# Nanobody replacements against an aldehyde-activating protein

The target, an aldehyde-activating protein from Alphaproteobacteria (possibly a single domain): MTVAKMRRGQCLCGRVSVAIPASKVEVGVCHCDTCRQWCSGPWMAIQSPEATIEGETLEVFRSSAFAERGFCARCGSAIFHRLQDGPELAVSAGLFKPDDFSLSFQICNDRKPAFYSISEETPVMTSRQLALRWVPKLLGRRLLKIAGLRD

The starting nanobody: QVQLQESGGGLVQAGGSLRLSCAASGRTSRLKTMGWFRQAPGKEREFVAAVSWSGGSTYYADSVKGRFTISRDNAKNTVFLQMNSLKPEDTAVYYCAGLKAVRAYPEAEFFDYWGKGTQVTVSS

A model of the two together, with the target as the first chain:
Amino acid sequence: MTVAKMRRGQCLCGRVSVAIPASKVEVGVCHCDTCRQWCSGPWMAIQSPEATIEGETLEVFRSSAFAERGFCARCGSAIFHRLQDGPELAVSAGLFKPDDFSLSFQICNDRKPAFYSISEETPVMTSRQLALRWVPKLLGRRLLKIAGLRD
Amino acid sequence: QVQLQESGGGLVQAGGSLRLSCAASGRTSRLKTMGWFRQAPGKEREFVAAVSWSGGSTYYADSVKGRFTISRDNAKNTVFLQMNSLKPEDTAVYYCAGLKAVRAYPEAEFFDYWGKGTQVTVSS
């Protein structure tokens, strides 16, 4: 049985659309330097490998050796972040108009600047903790791809 | 509206190589992923490989990993499937497919555009 209900959001100009399962209501917050450069603030996003993102103005920027960021080339809206060669896909929470989203997790709290705070109590993870969990996995994917064992 | 045209199929001996091409025309600015599927007689269509149009992510079925390589030519809206170390079980009609959305893993039911297919036959 598939999930019957989808939630839809769009970029500021409406040309890029995103669909996620309606059950996806947990918002994560990333305080890392790259997200703050991208959004002029922490990036608030919903992790959804099931997301479908489309639109002719959707452009993709390879933001690191392992990651891509999608944006609308017409209006500039930040749309998604994905890890290459894997299922990890997150979409900007601000593309939706919900009354049932909640903050559930924060990452890179060691990189958060002092001029703001998040009042919600959530589990947190530092950038070092995140790297210890993910860098070996991401390097492994890259080495398999370079060696011709493509995933 | 996008049109997909495959070429490069044919007969080849086991252990040999073949390179399939798929040219996309029409409103190709909407394409975000292209891929290859195949269907042997009496069997269901199966995923072979896909590449994101933005140029980062490639995906392969386990049965072809290490033997097949998907690639694209940015300037020509063309995707290639290099098939090496071919086996008789690779015999099938190979279909090019196009997807106008970004998704984590491409699955057949999400692909919007399909070519007519090209026959690949791998002999003993």

The site spans target strands and loops. Initially, the binder's CDR1 loop meets target Glu56 and Leu58, CDR2 reaches Val60, Arg82 and Asp85, and CDR3 lies along Thr52 and Ile53. Numbering is sequential along each chain, rather than by an antibody scheme.

All structures and outcomes here are computed, not measured. Each design makes replacements in the parent, the best binder so far.

## Design 1: arginine 27 to tyrosine, glycine 56 to serine

Q: How does this variant's predicted binding compare with the parent's?

A: It is about the same, so the parent stays. In CDR1, Tyr27 trades a salt bridge with target Glu56 for hydrogen bonding and packing. In CDR2, Ser56 keeps the backbone hydrogen bond to target Lys145 and adds contact with Gln84, without net benefit.

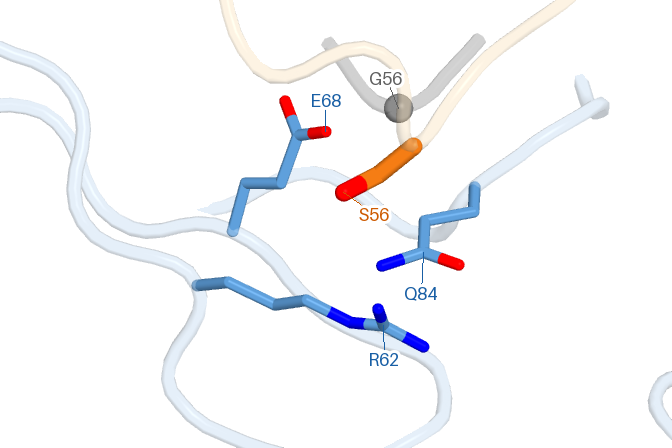
Glycine 56 to serine, with the old residue gray, the new one orange, and target Arg62, Glu68 and Gln84 blue. In every panel, a dashed line is a polar contact in that particular model; the description keeps to bonds found in a majority of the models.

## Design 2: arginine 27 to asparagine, arginine 103 to tryptophan

Q: True or false: these replacements are predicted to favor binding.

A: False; they strongly disfavor it, and the parent stays. No reliable pose emerges. In the parent, CDR3's Arg103 lies against target Thr52 and hydrogen-bonds to it. Since position 27 has already tolerated change, the bulky tryptophan is the likelier cause.

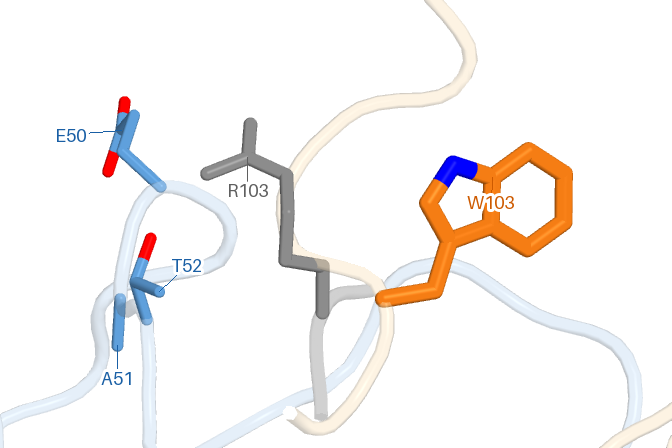
Arginine 103 to tryptophan, overlaid on the parent's pose, with target Glu50, Ala51 and Thr52.

## Design 3: arginine 30 to serine, alanine 101 to glycine

Q: Is this binder expected to hold the target more or less avidly?

A: Far less avidly, so it is dropped. Its placement is uncertain. Serine cannot reproduce Arg30's salt bridge to target Glu56, while glycine may loosen CDR3 where Ala101 grazes the target's Thr52–Glu54 stretch. Either could be responsible.

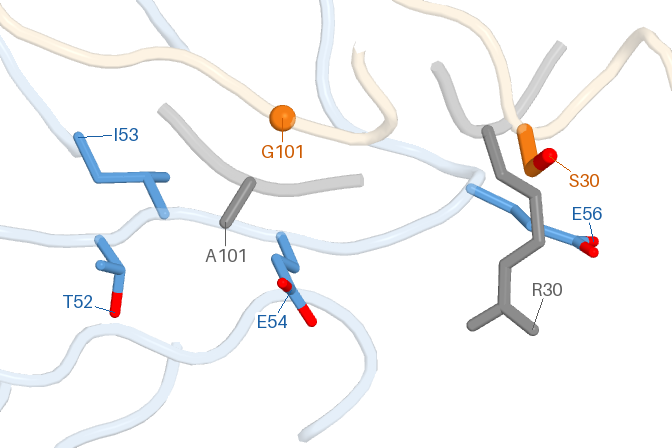
Arginine 30 to serine and alanine 101 to glycine, with target Thr52, Ile53, Glu54 and Glu56.

## Design 4: arginine 27 to serine, serine 29 to tyrosine

Q: Is the binder improved by these CDR1 replacements?

A: It appears not; predicted binding is about level, and the parent stays. Ser27 gives up the salt bridge to target Glu56, which Tyr29 only brushes, as serine did. That salt bridge looks dispensable.

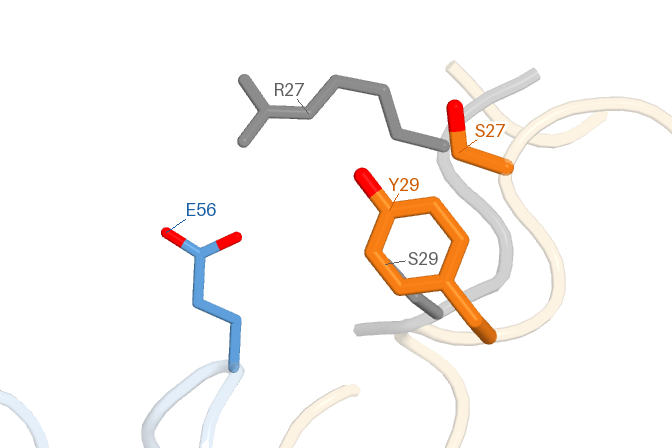
Arginine 27 to serine and serine 29 to tyrosine, with target Glu56.

## Design 5: glycine 56 to serine, threonine 58 to asparagine

Q: Should we expect this variant to bind worse than the parent?

A: No, about the same, and the parent stays. Both CDR2 positions keep their backbone hydrogen bonds, to target Lys145 and Asp85 respectively. Asn58's amide also reaches Lys145, with no evident gain.

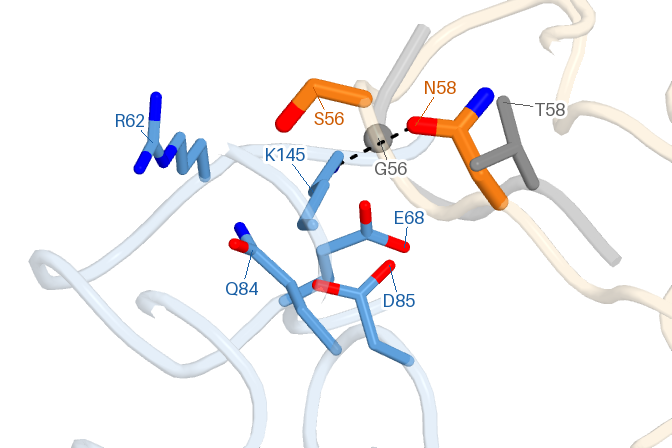
Glycine 56 to serine and threonine 58 to asparagine, with target Arg62, Glu68, Gln84, Asp85 and Lys145.

## Design 6: lysine 100 to tyrosine, valine 102 to alanine

Q: Is this variant predicted to bind more tightly than the parent?

A: No, far less tightly, and it is discarded. No dependable complex is modelled. In the parent's CDR3, Lys100 only skims the target, whereas Val102 pairs backbones with target Ile53 and nestles against Ile53 and Phe80. Alanine probably underfills this hydrophobic patch, though Tyr100 may also interfere.

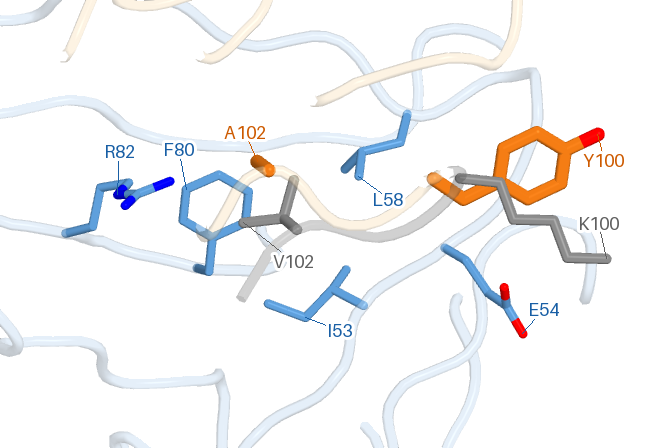
Lysine 100 to tyrosine and valine 102 to alanine, overlaid on the parent's pose, with target Ile53, Glu54, Leu58, Phe80 and Arg82.

## Design 7: serine 29 to aspartate, arginine 103 to tyrosine

Q: How does this variant bind in the prediction?

A: Much more weakly than the parent, which stays. The pose is unresolved. Another aromatic replaces Arg103, suggesting that the spot beside target Thr52 prefers a flexible polar chain. However, Asp29 could also repel nearby target Glu56.

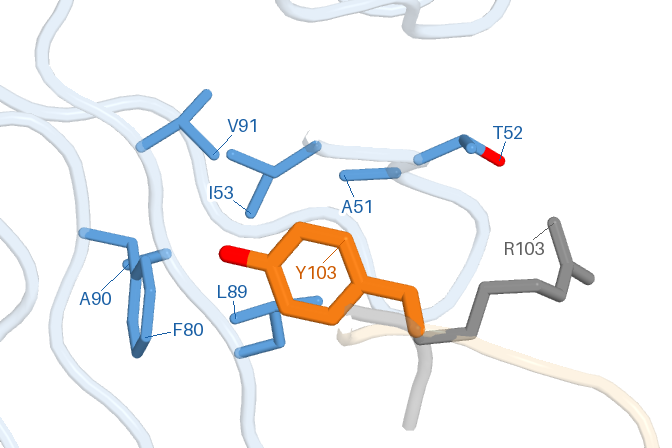
Arginine 103 to tyrosine, overlaid on the parent's pose, with target Ala51, Thr52, Ile53, Phe80 and Leu89.

## Design 8: glycine 56 to arginine, alanine 104 to aspartate

Q: True or false: this pair should favor predicted binding.

A: False; it is much worse, and the parent stays. The binder cannot be placed reliably. Asp104 puts charge where alanine rests against nonpolar target Pro49 and Pro87, and Arg56 adds bulk and positive charge near target Lys145. Both are plausible penalties.

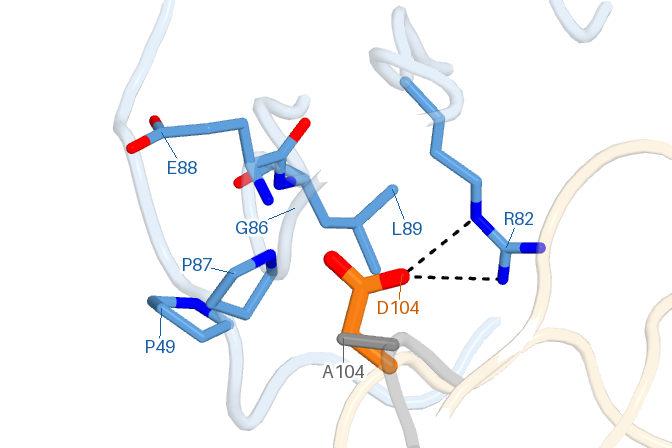
Alanine 104 to aspartate, with target Pro49, Arg82, Pro87, Glu88 and Leu89.

## Design 9: serine 54 to glycine, tyrosine 105 to arginine

Q: Does the modelled binder now hold on more or less avidly?

A: More avidly, it seems, and it becomes the parent. Both positions lose contact: Gly54 in CDR2 scarcely reaches target Val60, where serine rested, and Arg105 in CDR3 abandons tyrosine's contact with target Pro87.

The gains lie elsewhere. CDR2 releases target Asp85, while its Gly55 hydrogen-bonds to target Arg62 and its Ser57 to Arg62 and Glu68. Glycine's flexibility may permit this shift, but neither replacement is tested alone.

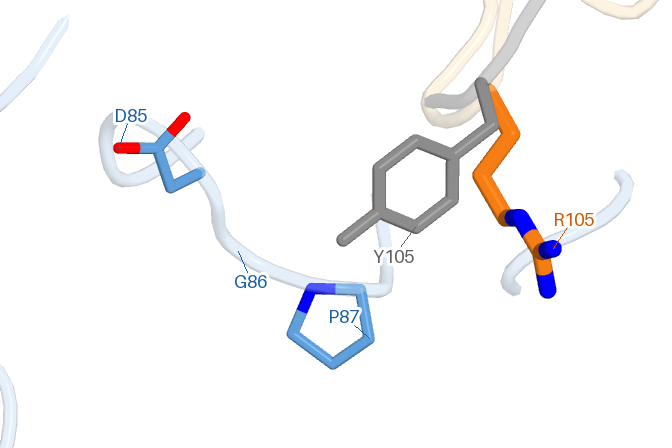
Tyrosine 105 to arginine, with target Asp85, Gly86 and Pro87.

## Design 10: serine 57 to asparagine, proline 106 to tyrosine

Q: Do these replacements improve the binder?

A: It appears so; predicted binding strengthens, making this the parent. Like serine, Asn57 hydrogen-bonds with target Arg62 and Glu68, but the longer residue also reaches Arg82's backbone and lies against Glu68 and Gln84. In CDR3, Tyr106 hydrogen-bonds to target Arg82, where proline had no lasting contact. Binder Thr58 also engages target Gln84. The richer polar network plausibly explains the pair's gain.

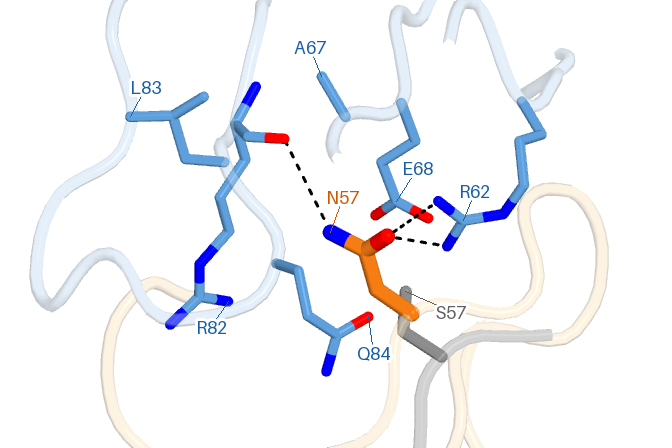
Serine 57 to asparagine, with target Arg62, Glu68, Arg82 and Gln84.

## Design 11: leucine 31 to isoleucine, valine 102 to isoleucine

Q: Should we expect worse binding from this variant?

A: No, it should bind better, and it becomes the parent. Ile102 retains valine's backbone pairing and its contacts with target Ile53, Phe80 and Leu89, and now reaches Val60. Fuller hydrophobic packing is the likely reason. Position 31 in CDR1 has no persistent target contact either way, though it could act indirectly.

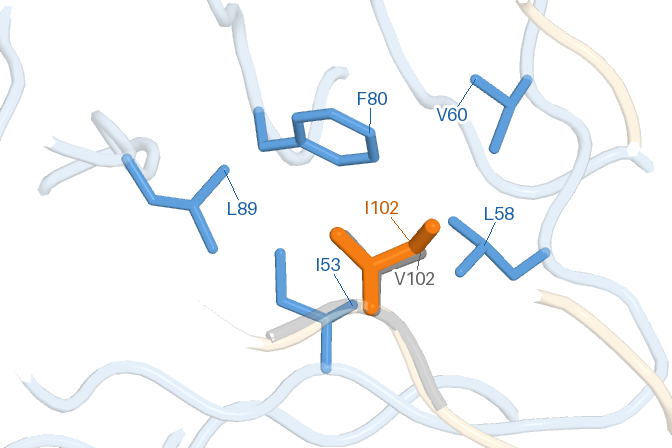
Valine 102 to isoleucine, with target Ile53, Leu58, Val60, Phe80 and Leu89.

## Design 12: asparagine 57 to histidine, tyrosine 59 to glutamine

Q: Is predicted binding tighter than the parent's?

A: No, about as tight, so the parent stays. His57 loses the hydrogen bond to target Arg62 but bonds to the backbone of Leu83, Gln84 and Gly86. Gln59 surrenders tyrosine's packing and hydrogen bond with target Arg82. These CDR2 gains and losses may cancel.

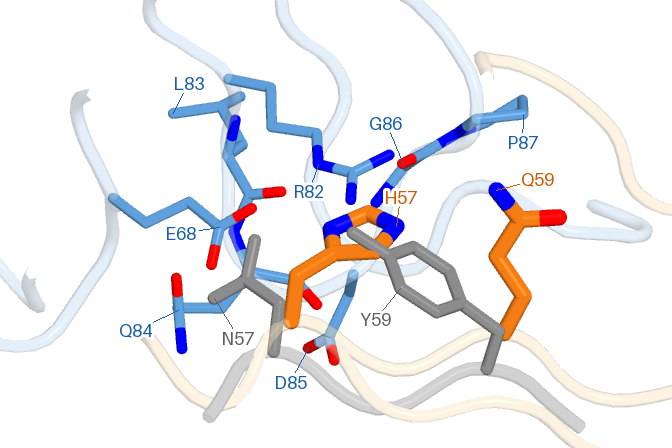
Asparagine 57 to histidine and tyrosine 59 to glutamine, with target Glu68, Arg82, Leu83, Gln84 and Gly86.

## Design 13: serine 52 to lysine, glycine 56 to histidine

Q: How does this variant's computed binding compare?

A: It is far weaker, and the parent stays. No trustworthy pose is found. In the parent, Ser52 hydrogen-bonds to target Glu68, and Gly56 sits lightly beside target Arg62, Glu68 and Gln84. Lysine's charge might suit Glu68, but either larger side chain could crowd CDR2.

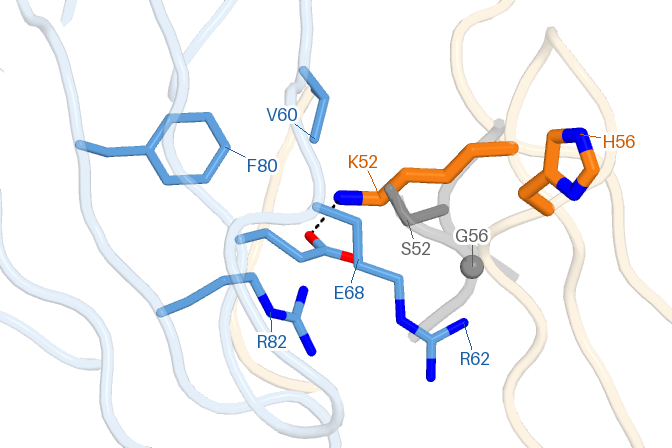
Serine 52 to lysine and glycine 56 to histidine, with target Val60, Arg62, Glu68, Phe80 and Arg82.

## Design 14: serine 52 to threonine, threonine 58 to lysine

Q: True or false: these replacements favor binding in the model.

A: False; binding is essentially unaffected, and the parent stays. The binder's Thr52 preserves the hydrogen bond to target Glu68 and adds packing against it and Val60. Lys58 keeps only the backbone hydrogen bond to target Gln84, so threonine's hydroxyl seems optional there.

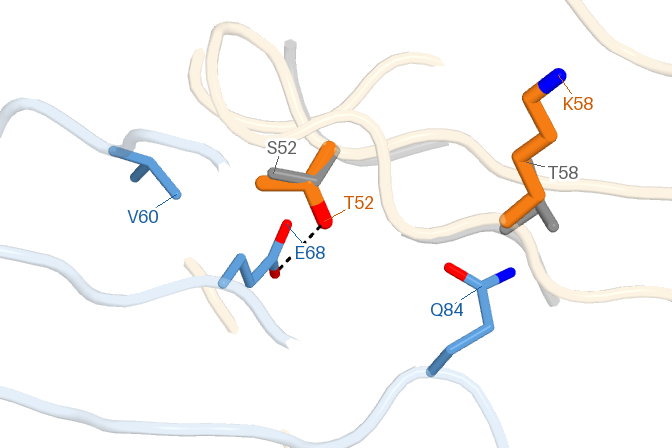
Serine 52 to threonine and threonine 58 to lysine, with target Val60, Glu68 and Gln84.

## Design 15: asparagine 57 to serine, threonine 58 to isoleucine

Q: Is binding predicted to be more or less avid?

A: Far less avid, so the parent stays. Ser57 still bonds to target Glu68 but loses Arg62, Arg82 and Gln84. Ile58 leaves target Gln84 for Asp85 and Lys145. Binder Ser52, Gly55 and Ile102 also lose contacts, suggesting that the pair unsettles CDR2 and its neighbors.

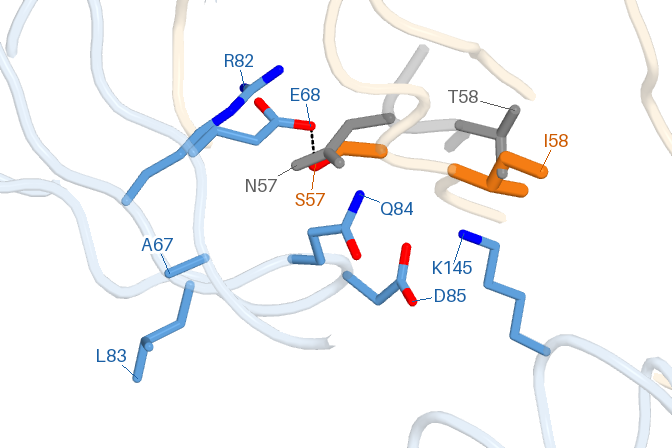
Asparagine 57 to serine and threonine 58 to isoleucine, with target Glu68, Arg82, Gln84, Asp85 and Lys145.

## Design 16: asparagine 57 to serine, arginine 105 to tyrosine

Q: Is the binder improved by restoring these starting residues?

A: It appears not; predicted binding worsens sharply, and the parent stays. Ser57 bonds to target Arg62 and Glu68 but lacks asparagine's reach to Arg82 and Gln84. In this parent, Arg105 forms a salt bridge with target Glu50; uncharged Tyr105 cannot, and merely brushes Pro49. Both losses may matter.

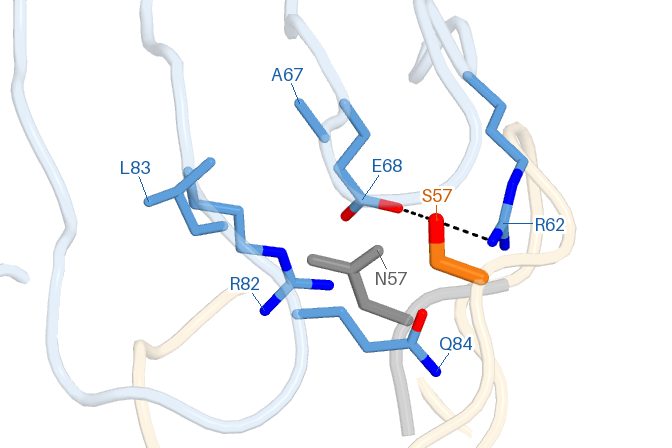
Asparagine 57 to serine, with target Arg62, Glu68, Arg82 and Gln84.

## What this target wants

The best binder is design 11: QVQLQESGGGLVQAGGSLRLSCAASGRTSRIKTMGWFRQAPGKEREFVAAVSWGGGNTYYADSVKGRFTISRDNAKNTVFLQMNSLKPEDTAVYYCAGLKAIRARYEAEFFDYWGKGTQVTVSS

It carries Ile31, Gly54, Asn57, Ile102, Arg105 and Tyr106. Its modelled interface is confident, and it is predicted to bind far better than the start.

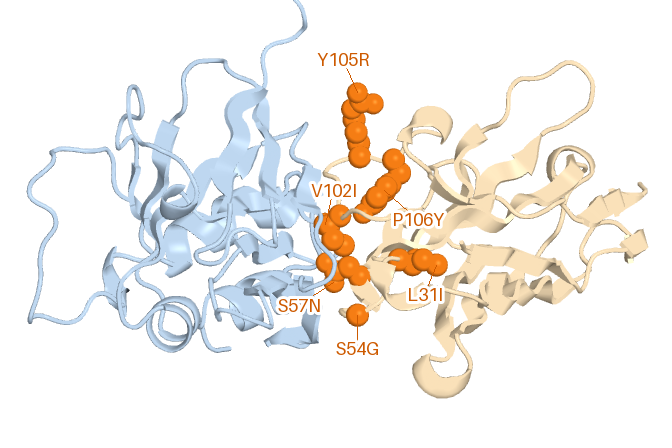
The final complex, with the target pale blue, the binder pale orange and the replaced side chains as orange spheres.

In CDR3, the predictions favor a branched hydrophobic residue at 102, with isoleucine filling the target's Ile53, Val60, Phe80 and Leu89 patch. Around it, they favor Arg103 against target Thr52, a small Ala104, Arg105 opposite target Glu50 and Tyr106 bonding to target Arg82.

In CDR2, they favor glycine at 54, small residues at 52 and 56, and asparagine or possibly histidine at 57, facing target Glu68, Arg82 and Gln84. In CDR1, Arg30 and Lys32 remain beside target Glu56, while position 27 is more permissive.

The predictions argue against aromatics at binder position 103, alanine at 102, aspartate at 104, bulk at 52 or 56, and returning to serine at 57. Because replacements come in pairs, each of these single-position preferences remains an inference.